A minibinder against bacterial threonylcarbamoyl-AMP synthase

The surface this binder covered on threonylcarbamoyl-AMP synthase included an acidic loop, a stretch of aromatic residues and prolines, and a pocket lined by strands and loops. Two binder helices lay over the first two, and the C-terminal tail reached into the pocket. Nothing here was measured: the structures were modelled, and every effect on binding reflects a prediction program's judgment of the interface.

Target sequence: MILQINAEHPQPRRIDQVIETLKAGGLIAYPTDTVYGIGCDIFNKKAVEKLHRLVSEIKGSPDHSPLAFICRDLSNIAEYALVSDYAYRSLRRMLPGPYTFVLPATKLVPNVMLNKRKTVGIRVPDHPVALRIVERLGHPIATTSATHSDGDLIPDPWTIDDLYGHHIDIVIDGGYVFPQPSTVIDFCGDLPQLIRQGKGPLGDLEYVEML

Starting binder: DLDEIIAAALKAFLQHFAKTPDRDSPLNRKLFAKLSRIYQKLERKIAKSKGTENKNAPYDGFI

Predicted structure:
């Protein structure tokens, strides 16, 4: 089902429908400041397993590609990831924004979300719809990018519905999202490591990104 | 480089087109989707030629 939601001023009743779907173990497609995501409640094991199958079987991605977390804010990140003092100061300046941060996982991360490294990829997107969903749900959502099988980003809700609509309970129409992925930075070591340069600029990163 | 010029032009066009009043018509949806794919393939070609492609990202599905 396509559900139109205003990207700048999300309608509260339409967000309530999204929250009901997530709590029932449904999958949603939703806009962010980088790409459309496909996500579910991280604490619903069946929903997370369904999302893993979608990634593995339909998108053609490797079975062990871990899902990312969408968090409300930095305090929400700190519940699920180990955040050093240095990482904390960097994240404060960069959040919300078009970044994915790879951090060591805490014990609160469900086993179905863990990878071999015991790390998590976490975002606080700069997008009113995504932020309102996580705020109203009260905990993170598990997520993957909405892509074609060849990895191209899908910038619109109608293509997502065409390709994945049989597996997704709500496809949120938040309009077009320009196809540019997040910047991925690994904060697990002593120094940040740039994994992927995407939409997020690196200019304020004091110690590692001298690009 | 010609690829970089074309990619910059496609980016500017797609960003402008996304804001136009008629962007949601069935024809414009198809056009946007096709140009978006062309843009993304060209950006990958440019990144590969410059050696800046991201080859060891720990999470392929990151948004």
């Amino acid at each position: 089902m396509i559900l139109q939601i205003n990207a700048e001023h999300p309608q509260p009743r339409r967000i309530d429908q999204v929250i009901e779907t997530l709590k029932a173990g449904g999958l949603i497609a939703y806009p962010t400041d980088t790409v459309y995501g496909i996500g579910c409640d991280i604490f619903n094991k069946k929903a997370v397993e369904k999302l893993h199958r979608l990634v593995s079987e339909i998108k053609g991605s490797p079975d062990h590609s871990p899902l990312a977390f969408i968090c409300r804010d930095l305090s929400n990140i700190a519940e699920y990831a180990l955040v050093s003092d240095y990482a904390y100061r960097s994240l404060r300046r960069m959040l919300p924004g078009p970044y994915t941060f790879v951090l060591p996982a805490t014990k609160l991360v469900p086993n179905v979300m863990l990878n071999k490294r015991k790390t998590v990829g976490i975002r606080v997107p700069d997008h009113p719809v995504a932020l309102r969903i996580v705020e109203r749900l009260g905990h993170p959502i598990a997520t993957t990018s909405a892509t074609h099988s060849d990895g191209d980003l899908i910038p619109d809700p109608w293509t997502i519905d065409d390709l994945y609509g049989h597996h997704i309970d709500i496809v949120i129409d938040g309009g077009y999202v320009f196809p540019q992925p997040s910047t991925v930075i690994d904060f697990c070591g002593d120094l940040p490591q740039l994994i992927r340069q995407g939409k997020g600029p690196l200019g304020d990163l004091e110690y590692v990104e001298m690009l | 480089d010609l690829d970089e010029i074309i990619a910059a032009a496609l980016k500017a066009f797609l960003q402008h087109f996304a804001k136009t009043p008629d962007r949601d018509s069935p024809l414009n949806r198809k056009l946007f989707a096709k140009l978006s794919r062309i843009y993304q393939k060209l950006e990958r070609k440019i990144a590969k030629s410059k050696g800046t492609e991201n080859k060891n990202a720990p999470y392929d599905g990151f948004i």

Each step mutated the working design, meaning the best binder so far, and was compared with it.

1. Glutamine 40 to leucine changed a second-helix residue that lay against target Asp152, Leu153 and Pro179 and hydrogen-bonded to the Leu153 backbone. The mutant ranked worse. Leucine kept those neighbors but could not make the hydrogen bond, which probably explained the drop.

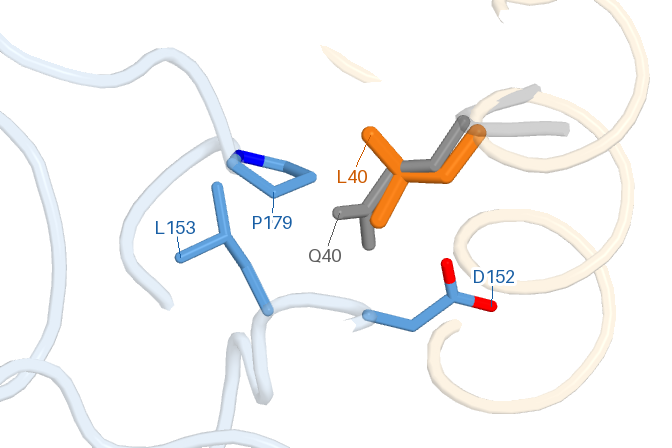
Glutamine 40 to leucine is shown with target Asp152, Leu153 and Pro179, with the old side chain gray, the new one orange and target residues blue. Each close-up shows one of several predicted models, with close polar atoms joined by dashes; the description keeps to bonds found in a majority of the models.

2. Arginine 23 to threonine, arginine 44 to lysine and isoleucine 63 to leucine came together. Loop residue Arg23 had contacted target Tyr176, Arg44 had paired with target Asp152, and the terminal Ile63 had sat in the pocket. Predicted affinity was higher, and this became the working design. Thr23 made no lasting contact, while Lys44 kept the salt bridge. Leu63 traded target Ile70 and Arg123 for Tyr30 and Gly37, and the tail gained backbone hydrogen bonds to target Ser145. A better-seated tail was plausible, though no mutation was tested alone.

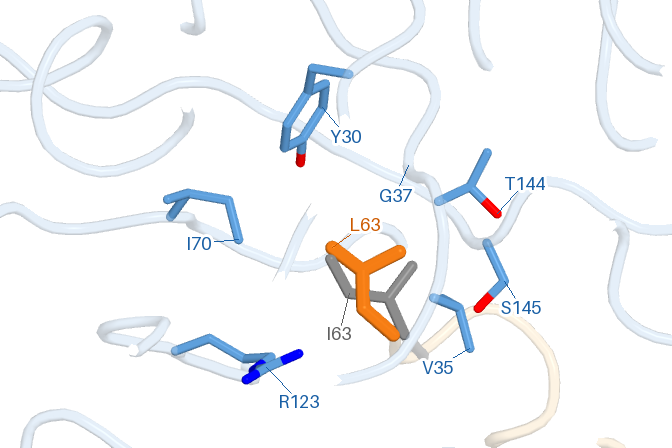
Isoleucine 63 to leucine appears among target Tyr30, Val35, Gly37, Ile70, Arg123, Thr144 and Ser145.

3. Lysine 11 to phenylalanine and asparagine 28 to tyrosine accompanied glutamine 40 to tryptophan. Lys11, in the first helix, had rested on target Phe178, Asn28 had grazed target Tyr176, and Gln40 had bonded to target Leu153. The trio came out far behind in the prediction. Phe11 added contact with target Gln180 and Tyr28 stayed peripheral. Trp40 reached target Pro181 but lost Asp152 and the hydrogen bond, a likely part of the cost.

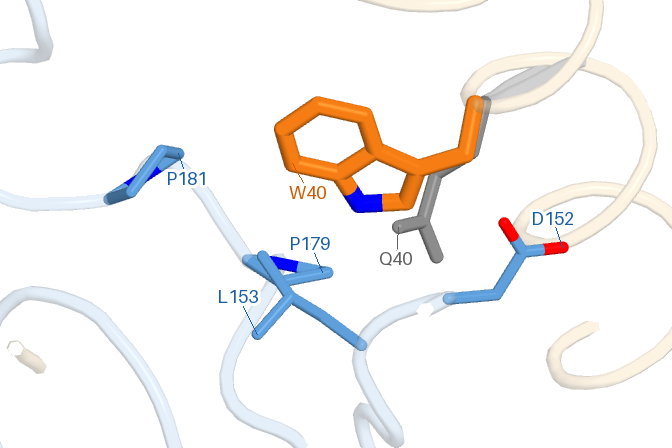
Glutamine 40 to tryptophan is drawn with target Asp152, Leu153, Pro179 and Pro181.

4. Next came phenylalanine 17 to valine, glutamine 40 to methionine and aspartate 60 to glutamate. Phe17 had touched target Tyr176, while Gln40 and the tail's Asp60 had hydrogen-bonded to target Leu153 and Ser65, respectively. The calculation disfavored the set. Val17 still met Tyr176, and Glu60 formed a salt bridge with target Lys59. Met40 lacked the bond to Leu153, like the other replacements there, suggesting that greasy contact was no substitute.

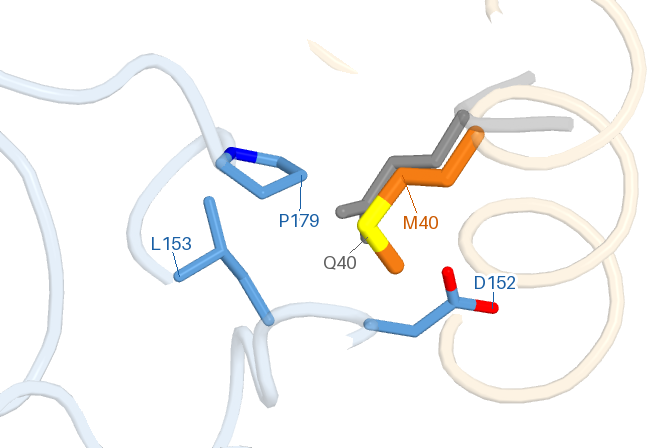
Glutamine 40 to methionine sits beside target Asp152, Leu153 and Pro179.

5. Proline 26 to lysine altered a second-helix position with no persistent target contact. The ranking was essentially unchanged, and the working design stayed. Lysine found no partner either.

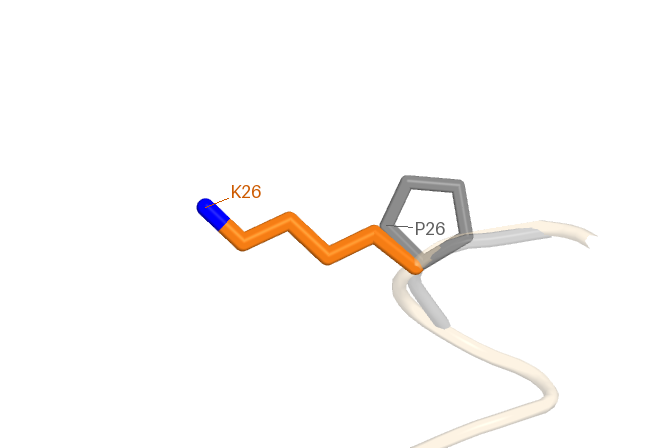
Proline 26 to lysine is shown with no target residue near enough to draw.

6. Lysine 11 to phenylalanine was paired with phenylalanine 17 to valine, at positions touching target Phe178 and Tyr176, respectively. Predicted affinity was lower. Phe11 kept the same partner, while Val17 lost hold of Tyr176. The shorter side chain may have mattered, but the two effects could not be separated.

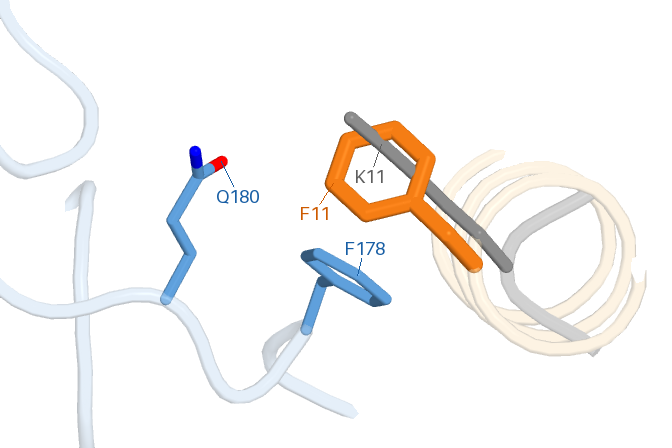
Lysine 11 to phenylalanine appears with target Phe178 and Gln180.

7. Arginine 37 to threonine replaced a second-helix residue that lay against target His148 and formed salt bridges with Asp150 and Asp152. This was computed to be unfavorable. Short, neutral threonine only brushed His148 and Asp152, so the acidic loop apparently rewarded reach and positive charge.

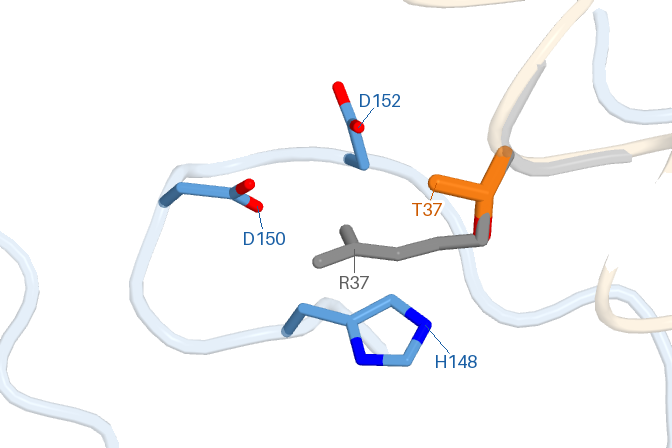
Arginine 37 to threonine faces target His148, Asp150 and Asp152.

8. Arginine 37 to lysine, at that same acidic loop, came with aspartate 60 to asparagine, at the residue bonded to target Ser65. The pair ranked worse. Lys37 preserved the salt bridges, whereas Asn60 lost the hydrogen bond and only skimmed target Ser145 and Arg196. Either that loss or a preference for arginine's broader charged group could have been responsible.

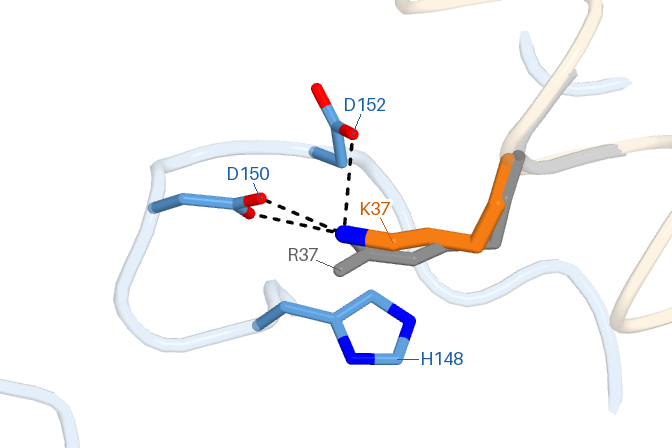
Arginine 37 to lysine is drawn against target His148, Asp150 and Asp152.

9. Arginine 37 to phenylalanine and tyrosine 39 to isoleucine changed second-helix contacts with the target's acidic loop and Phe178, respectively. Predicted affinity was far lower. Ile39 still touched Phe178, but Phe37 made no salt bridges, and binder Phe17 and Ala18 came away from target Tyr176. Weakening both patches at once may have explained the size of the drop.

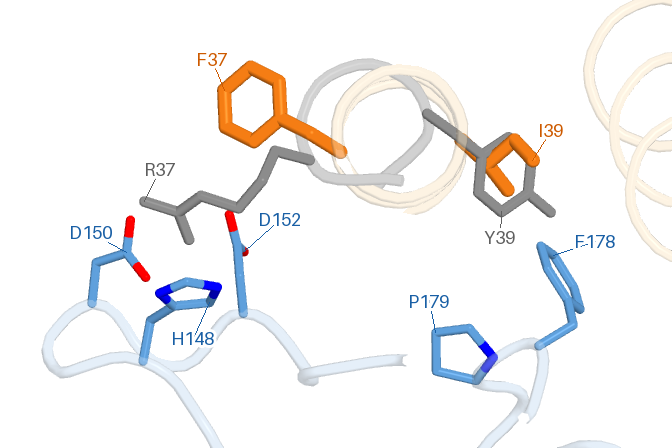
Arginine 37 to phenylalanine and tyrosine 39 to isoleucine appear with target His148, Asp150, Asp152, Phe178 and Pro179.

10. Phenylalanine 32 to tryptophan was combined with leucine 63 to valine. Phe32, in the second helix, had bridged target Pro155 and Tyr176, and Leu63 had filled the pocket. The design came out behind. Trp32 lost Pro155, and Val63 touched target Ser145 and Leu153 but no longer Tyr30, Val35 or Gly37. The tail also shed some backbone hydrogen bonds, so either site could have contributed.

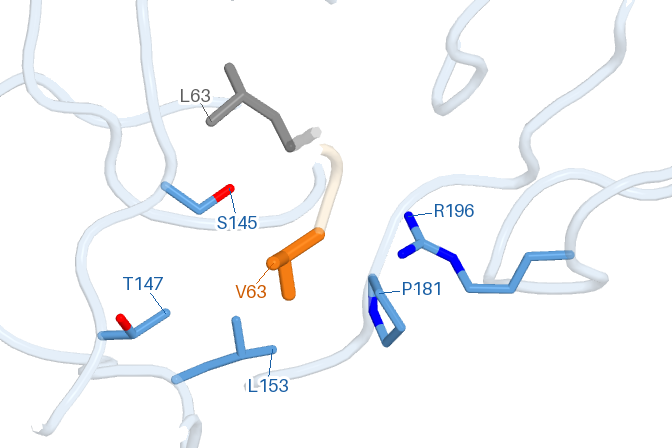
Leucine 63 to valine is shown, with the old binder laid onto the new pose, near target Ser145, Thr147, Leu153, Pro181 and Arg196.

11. Arginine 29 to alanine, serine 36 to methionine and arginine 37 to valine all fell in the second helix. The old residues had contacted the target's Trp158, Pro155 and acidic loop, in that order. The calculation disfavored the combination. Met36 extended to target Phe178 and Pro179, but Ala29 left Trp158, Val37 made no lasting contact, and binder Lys41 lost target Asp150. The missing salt bridges probably contributed.

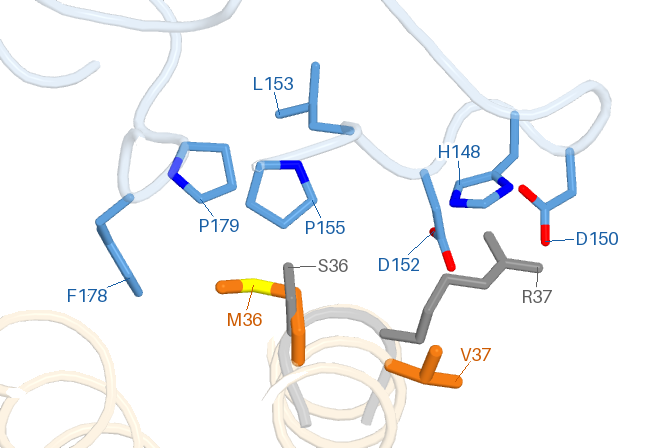
Serine 36 to methionine and arginine 37 to valine are drawn with target His148, Asp150, Asp152, Leu153, Pro155, Phe178 and Pro179.

12. Phenylalanine 17 to tyrosine, lysine 44 to asparagine and leucine 63 to valine changed residues contacting the target's Tyr176, Asp152 and pocket, respectively. The prediction came out about level, and nothing was carried forward. Tyr17 kept its contact and Asn44 lost the salt bridge. Val63 touched target Val35 and Ser145 and made a backbone hydrogen bond with Arg123, while binder Tyr59 gained target Val102, Arg117 and Val184. The tail seemed able to compensate, so valine alone was not a clear explanation for step 10.

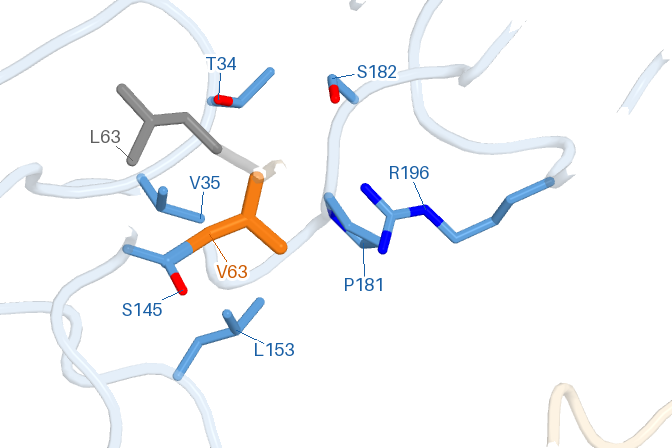
Leucine 63 to valine appears among target Thr34, Val35, Ser145, Leu153, Pro181, Ser182 and Arg196.

13. Serine 36 to valine replaced a small polar residue resting on target Pro155. It ranked better and became the working design. Val36 touched both Pro155 and Pro179, and a compact hydrophobic group likely suited those nonpolar rings. Binder Gln15 also gained a hydrogen bond to target Gln180, although Ala18 lost target Tyr176 and Gln40 lost Pro179.

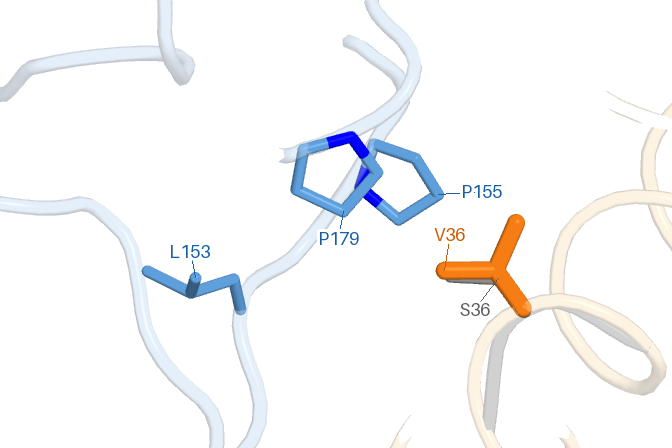
Serine 36 to valine sits by target Leu153, Pro155 and Pro179.

14. Phenylalanine 17 to glycine, arginine 29 to tryptophan and proline 58 to phenylalanine were made together. Phe17 and Arg29 had touched target Tyr176, Arg29 had also met Trp158, and the tail's Pro58 had grazed target Pro66. The set was computed to be unfavorable. Trp29 added target Asp156 and Phe58 settled against Pro66, but Gly17 lost Tyr176, and binder Gly61 and Phe62 lost hydrogen bonds to target Ser145. Glycine may also have loosened the first helix.

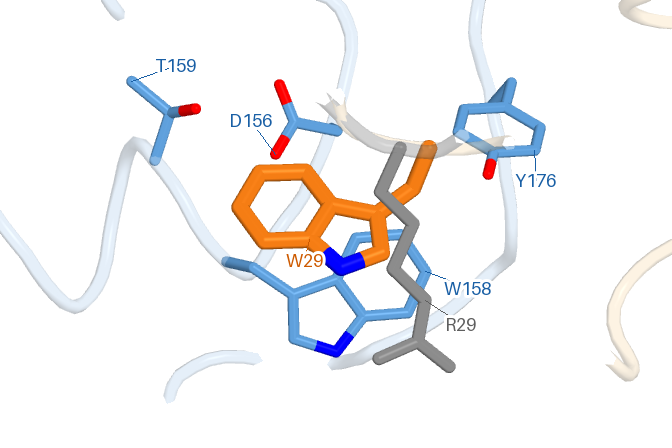
Arginine 29 to tryptophan is shown with target Asp156, Trp158, Thr159 and Tyr176.

15. Proline 21 to glycine came with asparagine 28 to leucine. Pro21, in the loop between the helices, had no regular target contact, and Asn28 had only brushed target Tyr176. The calculation favored the pair, which became the working design. Both new residues merely grazed Tyr176, but binder Asp22 gained a backbone hydrogen bond to it, and Ala18 met both Tyr176 and Phe178. The benefit was probably indirect, perhaps from the loop resettling, and neither mutation could be credited alone.

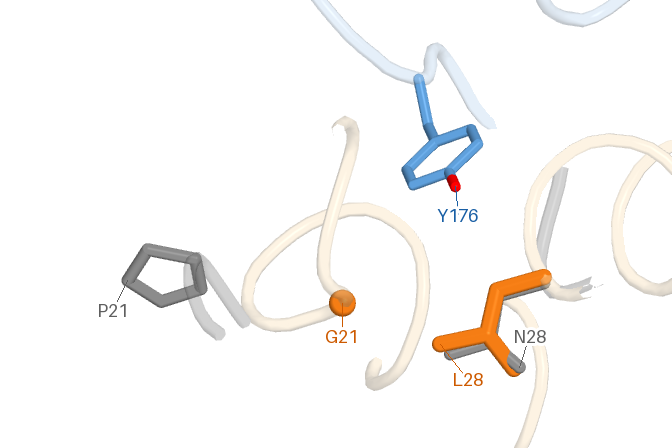
Asparagine 28 to leucine and proline 21 to glycine appear near target Tyr176.

16. Aspartate 22 to glutamine, proline 58 to glycine and leucine 63 to methionine altered residues that had bonded to target Tyr176, skimmed target Pro66 and occupied the pocket, respectively. Predicted affinity hardly moved, so the working design stayed. Gln22 kept the backbone hydrogen bond, Gly58 remained peripheral, and Met63 retained leucine's contacts while adding target Thr32. The pocket apparently accepted either hydrophobic side chain.

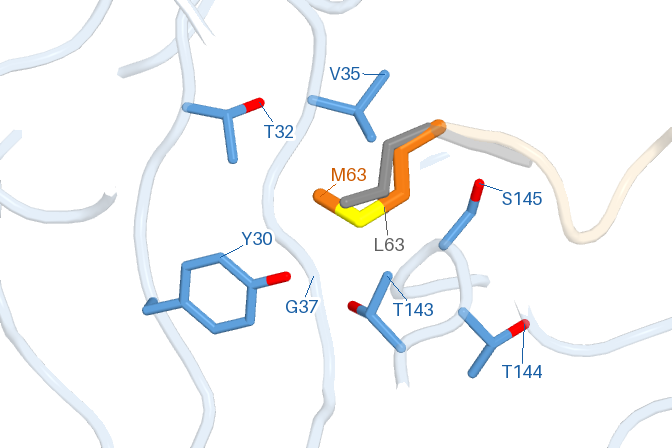
Leucine 63 to methionine is drawn among target Tyr30, Thr32, Val35, Gly37, Thr143, Thr144 and Ser145.

The best design was the one from step 15, carrying Gly21, Thr23, Leu28, Val36, Lys44 and Leu63. It ranked far better than the starting binder, and its interface was predicted with confidence.

Final binder: DLDEIIAAALKAFLQHFAKTGDTDSPLLRKLFAKLVRIYQKLEKKIAKSKGTENKNAPYDGFL

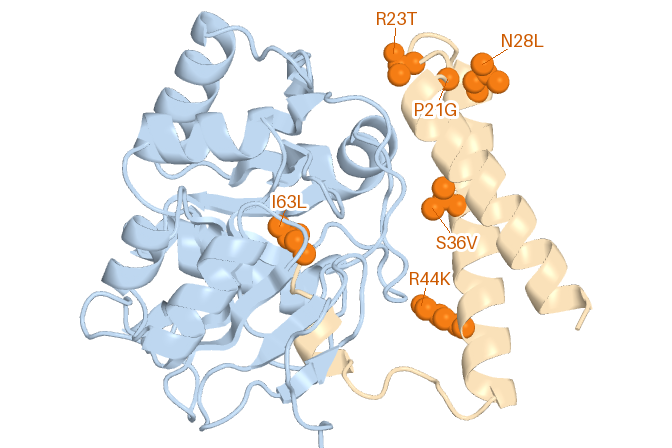
The whole final complex is shown with the target pale blue, the binder pale orange and side chains that differ from the start as orange spheres.

At the target's acidic loop, the predictions favored arginine at binder position 37, supported by Lys41 and Lys44, and glutamine at 40 to hydrogen-bond with the target's Leu153 backbone. They favored valine at binder position 36, against target Pro155 and Pro179. The aromatics at binder positions 17, 32 and 39 covered target Tyr176 and Phe178 and looked worth keeping, though they were only changed in combinations. In the pocket, the favored tail had Phe62, an aliphatic residue such as leucine or methionine at 63, and backbone hydrogen bonds to target Ser145, Ser182 and Arg196. The clearest things to avoid were neutral residues at binder position 37 and hydrophobic ones at 40, and added aromatic bulk never appeared in a design that came out ahead.